# Nanobody mutations against a tRNA-specific adenosine deaminase

Target, a tRNA-specific adenosine deaminase from Eubacteriales (possibly a single domain of it): MKTRTPGSRPEGAAVIIRETAQDIQRDTQKDMQMAIQKNTQTEECRNTMPDCPMDPGSDALTQKQKGEETRRRKWEKRMEQKRLASMAEEEGNRQRREADEKFMKEAIRQAHRAGNLGDVPIGCVIVREGKIIARGYNRRNADKSVLSHAEITSIRKACKQMGDWRLEDCTMYVTLEPCPMCAGAIVQARIPRVVIGCMNPKAGCAGSVLDMLHETGFNHQVDTEIGILEEECSRLLKDFFRKLRK

Starting binder, a nanobody (VHH) of 126 residues: QVQLVESGGGLVQAGGSLRLSCAASGRTDTIGRIGWFRQAQGKEREFVATIRPKYGLPYYTNSVKGRFTISRDDATNTVYLQMNSLKPEDTAIYYCAAATDRYRIGPLRPSQVDYWGQGTQVTVSS

Folding the sequences together gives this model.
Amino acid sequence: MKTRTPGSRPEGAAVIIRETAQDIQRDTQKDMQMAIQKNTQTEECRNTMPDCPMDPGSDALTQKQKGEETRRRKWEKRMEQKRLASMAEEEGNRQRREADEKFMKEAIRQAHRAGNLGDVPIGCVIVREGKIIARGYNRRNADKSVLSHAEITSIRKACKQMGDWRLEDCTMYVTLEPCPMCAGAIVQARIPRVVIGCMNPKAGCAGSVLDMLHETGFNHQVDTEIGILEEECSRLLKDFFRKLRK
Amino acid sequence: QVQLVESGGGLVQAGGSLRLSCAASGRTDTIGRIGWFRQAQGKEREFVATIRPKYGLPYYTNSVKGRFTISRDDATNTVYLQMNSLKPEDTAIYYCAAATDRYRIGPLRPSQVDYWGQGTQVTVSS
Repeated sequence: MKTRTPGSRPEGAAVIIRETAQDIQRDTQKDMQMAIQKNTQTEECRNTMPDCPMDPGSDALTQKQKGEETRRRKWEKRMEQKRLASMAEEEGNRQRREADEKFMKEAIRQAHRAGNLGDVPIGCVIVREGKIIARGYNRRNADKSVLSHAEITSIRKACKQMGDWRLEDCTMYVTLEPCPMCAGAIVQARIPRVVIGCMNPKAGCAGSVLDMLHETGFNHQVDTEIGILEEECSRLLKDFFRKLRK
Repeated sequence: QVQLVESGGGLVQAGGSLRLSCAASGRTDTIGRIGWFRQAQGKEREFVATIRPKYGLPYYTNSVKGRFTISRDDATNTVYLQMNSLKPEDTAIYYCAAATDRYRIGPLRPSQVDYWGQGTQVTVSS
């Protein structure tokens, strides 16, 4: 069985090794216990074998104290390395969240453009290497075209910018969970990561109605995140539909 | 810290049903995804199902889709796995698993799991 993991970013996924806090805590306790046991074995040899001469200029208590200090220093070194790795992972996650919020704000600006045309306010940006390479917003009514979704426009523009139909190093930010058409386009474009503002219970295909982004029968699956600036994305839609009812 | 306690495992004949429970306690407000893995003898742990508290959004591995249903009671912080039409291939230790990442959706990888339960044995006889 050979299935590709579609959500893996080549550089980020390959270098990021994550451990849970419970795993780190468990490993630390085991390491400390092993260090203590080794020191105890050394002491037993000295206590029960009178033909083992004591080192000149020291006694058994001094050798025991040095052995315990050595084990404590090794344990402390391992604890510090694990702490630094955990702190680096947390800082990396914080930075990714800040960047994701930045780019979702740009997608929200695109959603406002759709709303200004009288179309449902859905916006999208596609990012590569920290830079927006394509922007799109919903123009279904303005263009009188079922295909004029924010995601489709963004994908077309990004492919033109890249000179390739594949968007393998890209992240898509979209204010609303993709519909079936757009979810299919995301998979076909090999987009490895999608960040969604709010869910779409009526038509969403990242889990609401069905899940096209994680279908194992496809040759590509998508790392997917939801809830970035969710309240703002949801409020855009609520405000738009409230105005239509008036 | 979060603690996860599974229950509901046992011996059942093929075609039968079991319902697993996972009671979460401690800092359950930090859980983003919670679900189930299973490990058959001699194999790696494999993802079975996951659910999110706020959105629901159940995800299933293909081999259990249509037969298993994951659900959650937010008032009791308990997650259930209703297993119907059980097959001998479903025999495994079933582990409750929780991840604290609040944004990711979809299948859960072992490397993303922050808390594991102790496991409960499910045995399906021919």

The site centres on the target's Asp223–Ile226 strand and nearby loop residues, including Met199, Ala206 and His214. In the binder's CDR3, Tyr103 and Ile105 form backbone-to-backbone hydrogen bonds with target Ile226 and Thr224, respectively. In CDR2, Tyr55 and Leu57 cover target Met199, while Lys54 forms a salt bridge with target Glu230. Numbering is sequential along each chain and follows no antibody scheme.

All structures here are computed, and every binding outcome is a prediction drawn from a modelled interface, with nothing measured.

## CDR2 and the target strand

Trial 1 combines Y55R, R109G and V113L, and predicted binding is greatly reduced. In the incumbent, the best design so far, Tyr55 lies against target Met199, Ile226 and Glu230 and hydrogen bonds to that glutamate, while Arg109 and Val113 have no stable contacts. Putting a charge where an aromatic ring covers a partly hydrophobic patch may be costly, but the variant cannot be placed reliably and no mutation is isolated.

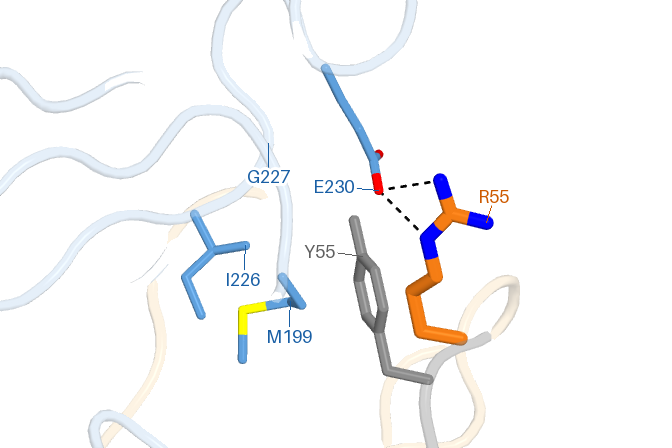
Y55R beside target Met199, Ile226, Gly227 and Glu230, with the old side chain in gray, the new one in orange and target residues in blue. Only one of the repeated predictions is pictured each time, with dashes for its possible hydrogen bonds; the text goes by what most predictions agree on, which may be fewer bonds.

In trial 2, R104G leaves predicted binding essentially unchanged. Binder Arg104 forms a salt bridge with target Asp223 and rests on Glu225, but also sits near the positive target Arg18. Glycine only grazes target Thr224 and Glu225, in a different pose. The loss of attraction and the relief of repulsion may roughly cancel.

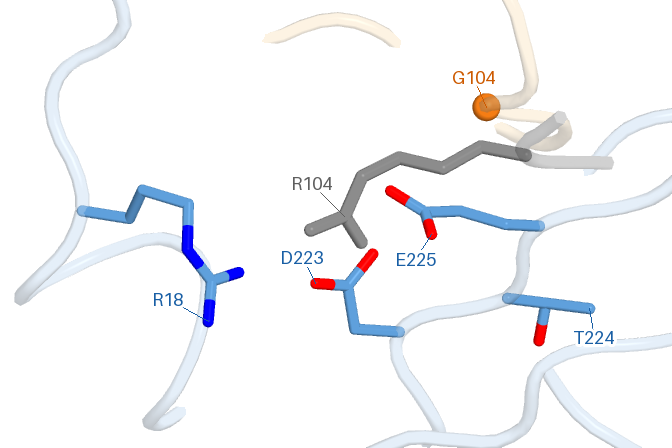
R104G with target Arg18, Asp223, Thr224 and Glu225.

Trial 3 makes L57F, I105L and Y115D, which together are predicted to weaken binding. In a different pose, Phe57 keeps the contact with target Met199 but trades Gly207 for Ser208. Leu105 retains the backbone pairing with target Thr224, gains Met199, and meets His214 through a backbone hydrogen bond instead of packing. Binder position 115 has no steady contact before or after. Any of the three mutations could be responsible.

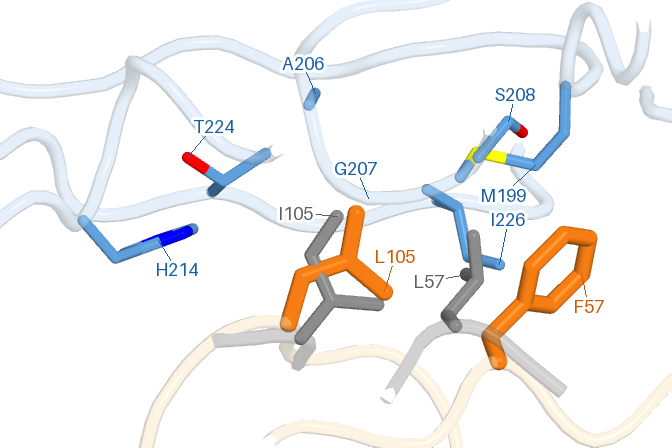
I105L and L57F among target Met199, Ala206, Gly207, Ser208, His214, Thr224 and Ile226.

## The base of CDR3 and the His214 patch

With V113I in trial 4, computed binding goes down. Neither side chain holds a target contact, yet the pose changes. The extra methyl group might disturb how CDR3 sits on the nanobody, though the contacts offer no explanation.

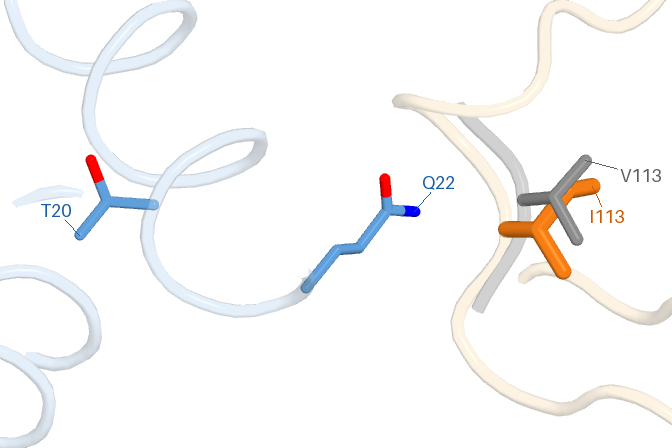
V113I with target Thr20 and Gln22.

Trial 5 tests Y115H, and predicted affinity decreases sharply. The pose shifts, but neither ring engages the target steadily, so the cause is unclear. An indirect role for binder Tyr115 in supporting the loop is one possibility.

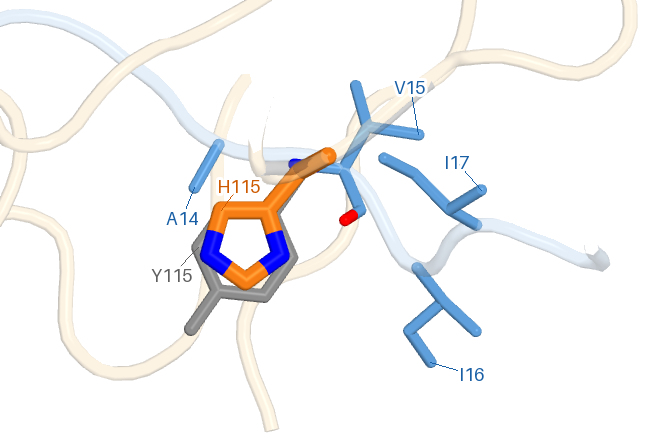
Y115H with target Ala14, Val15, Ile16 and Ile17, the old binder overlaid on the new pose.

Y59S, in trial 6, ranks about level with the incumbent. Binder Tyr59 leans on target His214, whereas serine only brushes target Asp211 in a different pose. The ring therefore seems dispensable in this background, although the mutation is not kept.

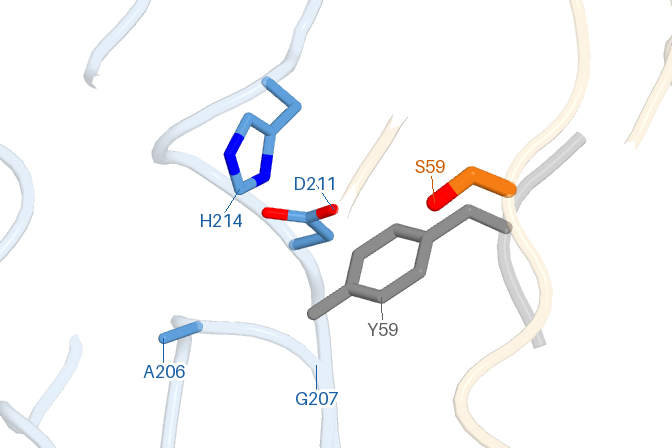
Y59S with target Ala206, Gly207, Asp211 and His214.

Trial 7 introduces D114Q, and predicted binding is reduced. Binder Asp114 has a marginal contact with target Gln22, and glutamine has no stable partner. As the pose shifts, binder Arg52 loses its packing against target Ile226, and binder Ile105 loses target Ala206. Removing the charge may thus act indirectly, through the placement of the loops.

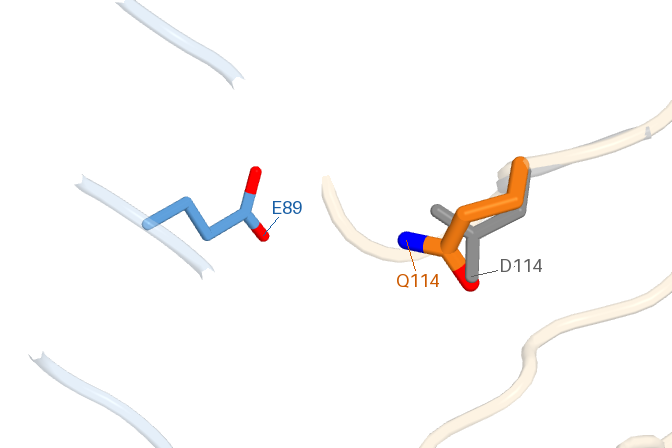
D114Q with target Glu89, the old binder overlaid on the new pose.

## CDR3 along the strand

In trial 8, R104V is predicted to weaken binding severely. No dependable pose emerges to show what replaces the arginine's contacts with target Asp223 and Glu225. Since glycine is tolerated here, losing the salt bridge is unlikely to be the whole reason. Valine's branched, nonpolar side chain may fit poorly beside these acidic residues.

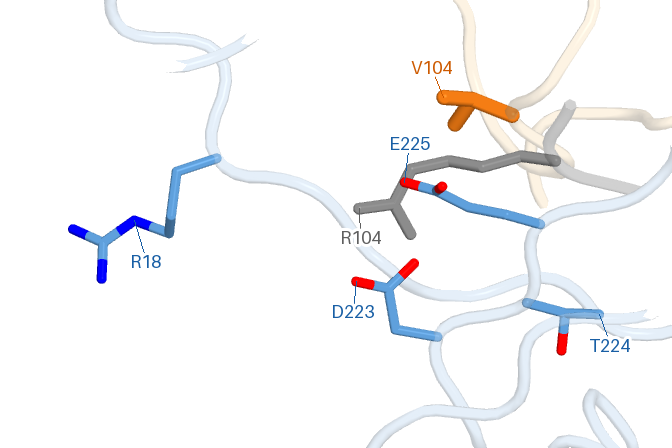
R104V with target Arg18, Asp223, Thr224 and Glu225.

Trial 9 brings together Y59F, G106V and R109L and ranks far lower. In the incumbent, Tyr59 packs against target His214, Gly106 just reaches the same residue, and Arg109 has no steady partner. The variant's placement is uncertain. Valine could crowd His214 or restrict a backbone shape that glycine allows, but its effect cannot be separated from the others.

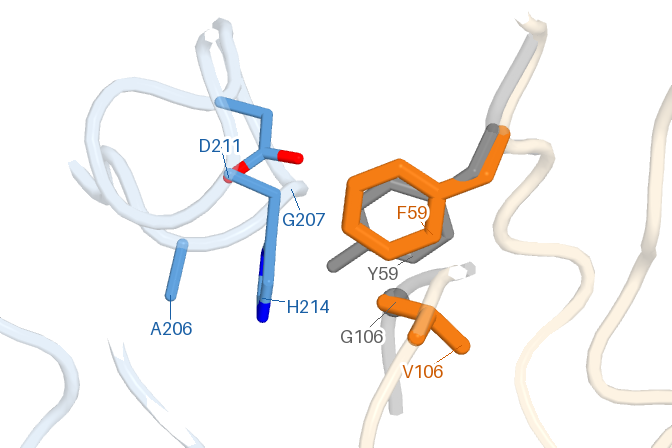
Y59F and G106V overlaid on the earlier design's pose, with target Ala206, Gly207, Asp211 and His214.

After R102Y in trial 10, computed binding goes down steeply. Binder Arg102 only skims target Ile226, and tyrosine finds no lasting contact in a different pose. So small a contact hardly explains the loss, which may instead involve charge or loop shape.

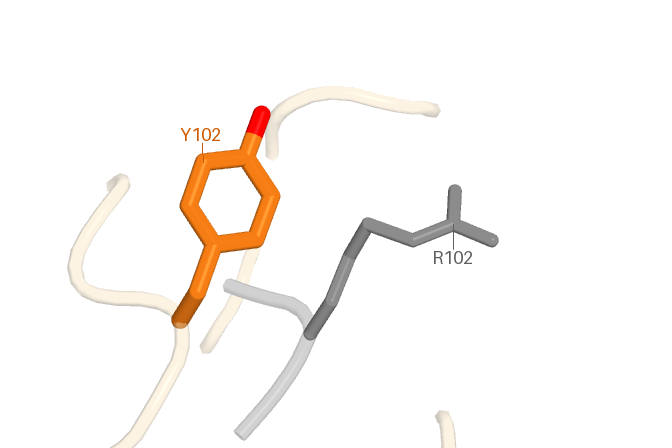
R102Y, with no target residue near enough to draw.

## The flanks of CDR2 and CDR3

Trial 11 tests Q112E, and predicted binding is improved, making this variant the incumbent. Neither residue contacts the target steadily. The pose shifts, and binder Arg52 stops packing against target Ile226. The added negative charge might alter the loop's position or its longer-range electrostatics, but direct contacts do not account for the gain.

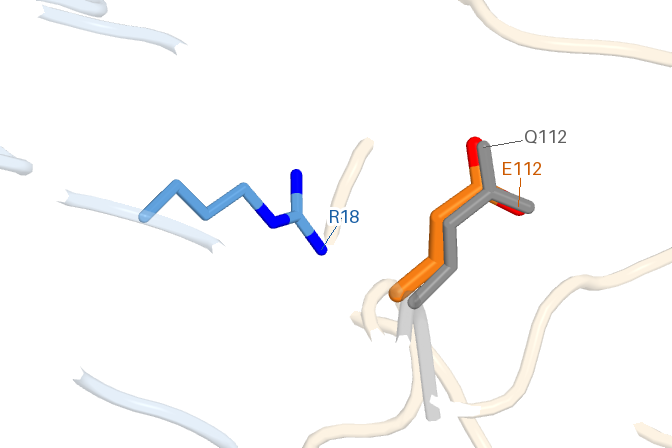
Q112E with target Arg18.

Trial 12 adds Y59P, R104N and R109L, and predicted affinity decreases greatly. In the incumbent, Tyr59 now hydrogen bonds to the backbone of target Ala206 and lies against Asp211 and His214. Binder Arg104 rests on target Glu225 near the like-charged Arg96, and binder Arg109 lightly touches target Asp223. The variant has no reliable pose. Proline cannot make the tyrosine's hydrogen bond and may distort the backbone, though the other mutations could also contribute.

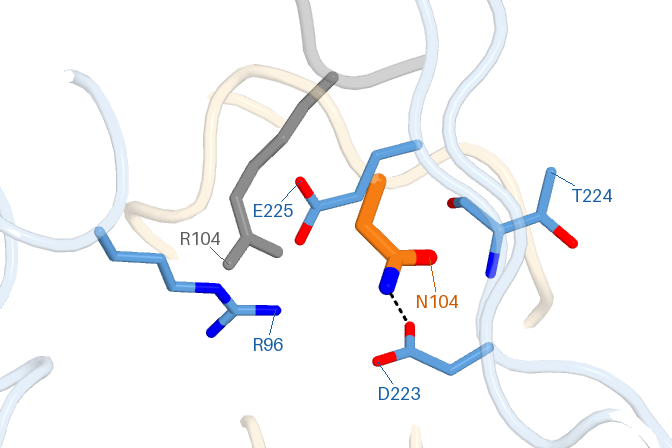
R104N with target Arg96, Asp223, Thr224 and Glu225.

With P58T in trial 13, computed binding goes up, and the mutation is carried forward alongside Q112E. The pose shifts, although position 58 has no stable target contact with either residue. Releasing proline's backbone constraint may help the neighbouring binder residues Leu57 and Tyr59 settle onto the target.

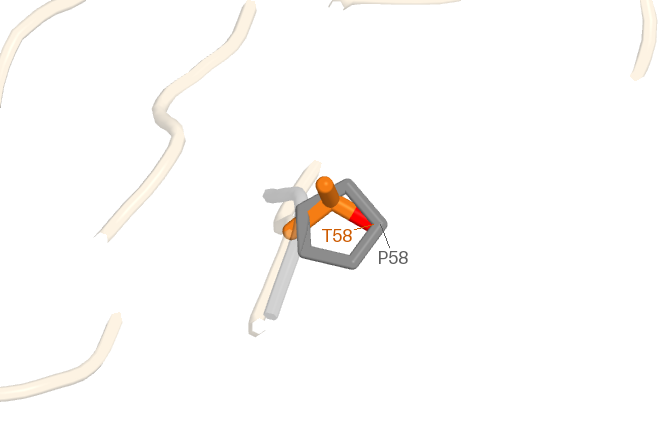
P58T, with no target residue within drawing range.

Trial 14 makes P110L, with no appreciable change in predicted affinity. The pose shifts, but neither proline nor leucine holds a target contact. The incumbent stays as it is.

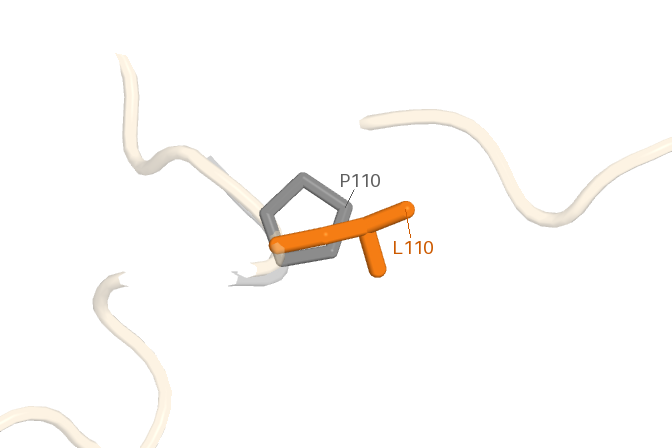
P110L, with the old binder overlaid on the new pose and no target residue close enough to show.

In trial 15, R52V, A99D and P110L are together predicted to strengthen binding, and all three join the incumbent. Binder positions 52 and 99 have no steady contacts before or after, while the backbone of Leu110 gains a hydrogen bond to target Gln22 in a shifted pose. Because P110L alone is neutral, the gain presumably needs at least one of the other mutations. Both lower the binder's net charge and might reposition its loops.

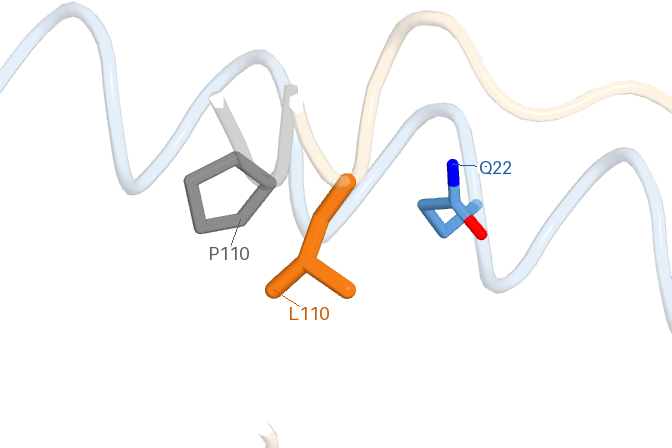
P110L with target Gln22.

Trial 16 combines R109K, L110E and D114A, and predicted binding is about the same, so the incumbent stands. Lysine preserves the salt bridge that binder Arg109 now makes with target Asp223. Glu110 lacks the hydrogen bond to target Gln22, and Ala114 loses a glancing contact with target Gln25. These peripheral contacts appear to matter little, unless the mutations offset one another.

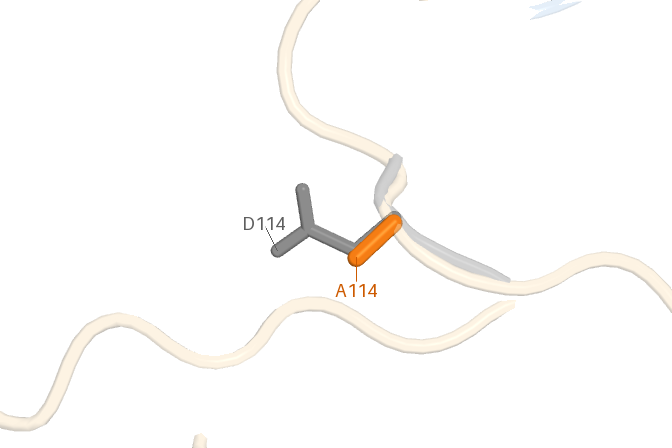
D114A, with the old binder overlaid on the new pose and no target residue near enough to draw.

## The whole interface

The best design comes from trial 15. It carries R52V, P58T, A99D, P110L and Q112E, and its predicted binding is greatly improved over the start.

Its sequence: QVQLVESGGGLVQAGGSLRLSCAASGRTDTIGRIGWFRQAQGKEREFVATIVPKYGLTYYTNSVKGRFTISRDDATNTVYLQMNSLKPEDTAIYYCAADTDRYRIGPLRLSEVDYWGQGTQVTVSS

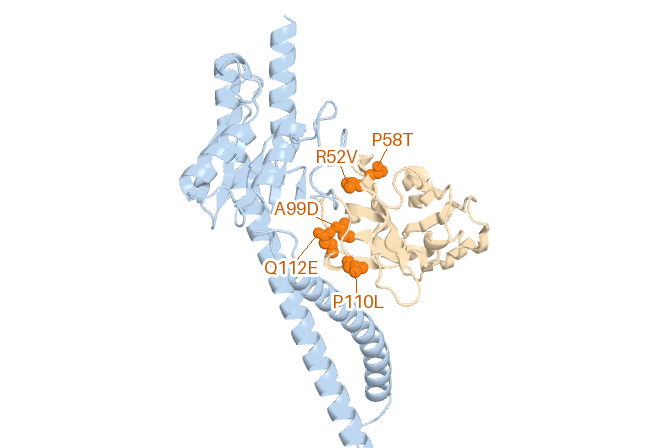
The final complex, with the target in pale blue, the binder in pale orange and side chains that differ from the start as orange spheres.

The predictions favor a binder that pairs its CDR3 backbone with the target strand. In the confidently modelled final interface, aromatic Tyr103 bonds to target Ile226 and packs against Arg97, Glu225, Gly227 and Ile228. Hydrophobic binder Ile105 pairs with target Thr224, and binder Pro107 rests on target His214. In CDR2, aromatic Tyr55 and aliphatic Leu57 cover target Met199, while Tyr59 bonds to the backbone of target Ala206. Of these binder positions, only 59 is tested alone, and it accepts serine in the starting design, so the other preferences are inferred mainly from contacts.

Around this core, the models favor positive or polar side chains facing the target's acids: binder Lys54 with Glu230, binder Asn62 and Lys65 with Glu215, and arginine or lysine at binder position 109 with Asp223. They also favor Thr58 and Glu112 in the binder, although neither contacts the target steadily.

The single mutations to avoid, by these predictions, are R102Y, R104V, V113I, D114Q and Y115H. Arginine at binder position 55, proline at 59, valine at 106 and loss of the charge at 109 are suspect, but appear only in combinations. Much of the predicted gain and loss arises at residues with little direct contact, so the positions that support the loops deserve as much care as those that touch the target.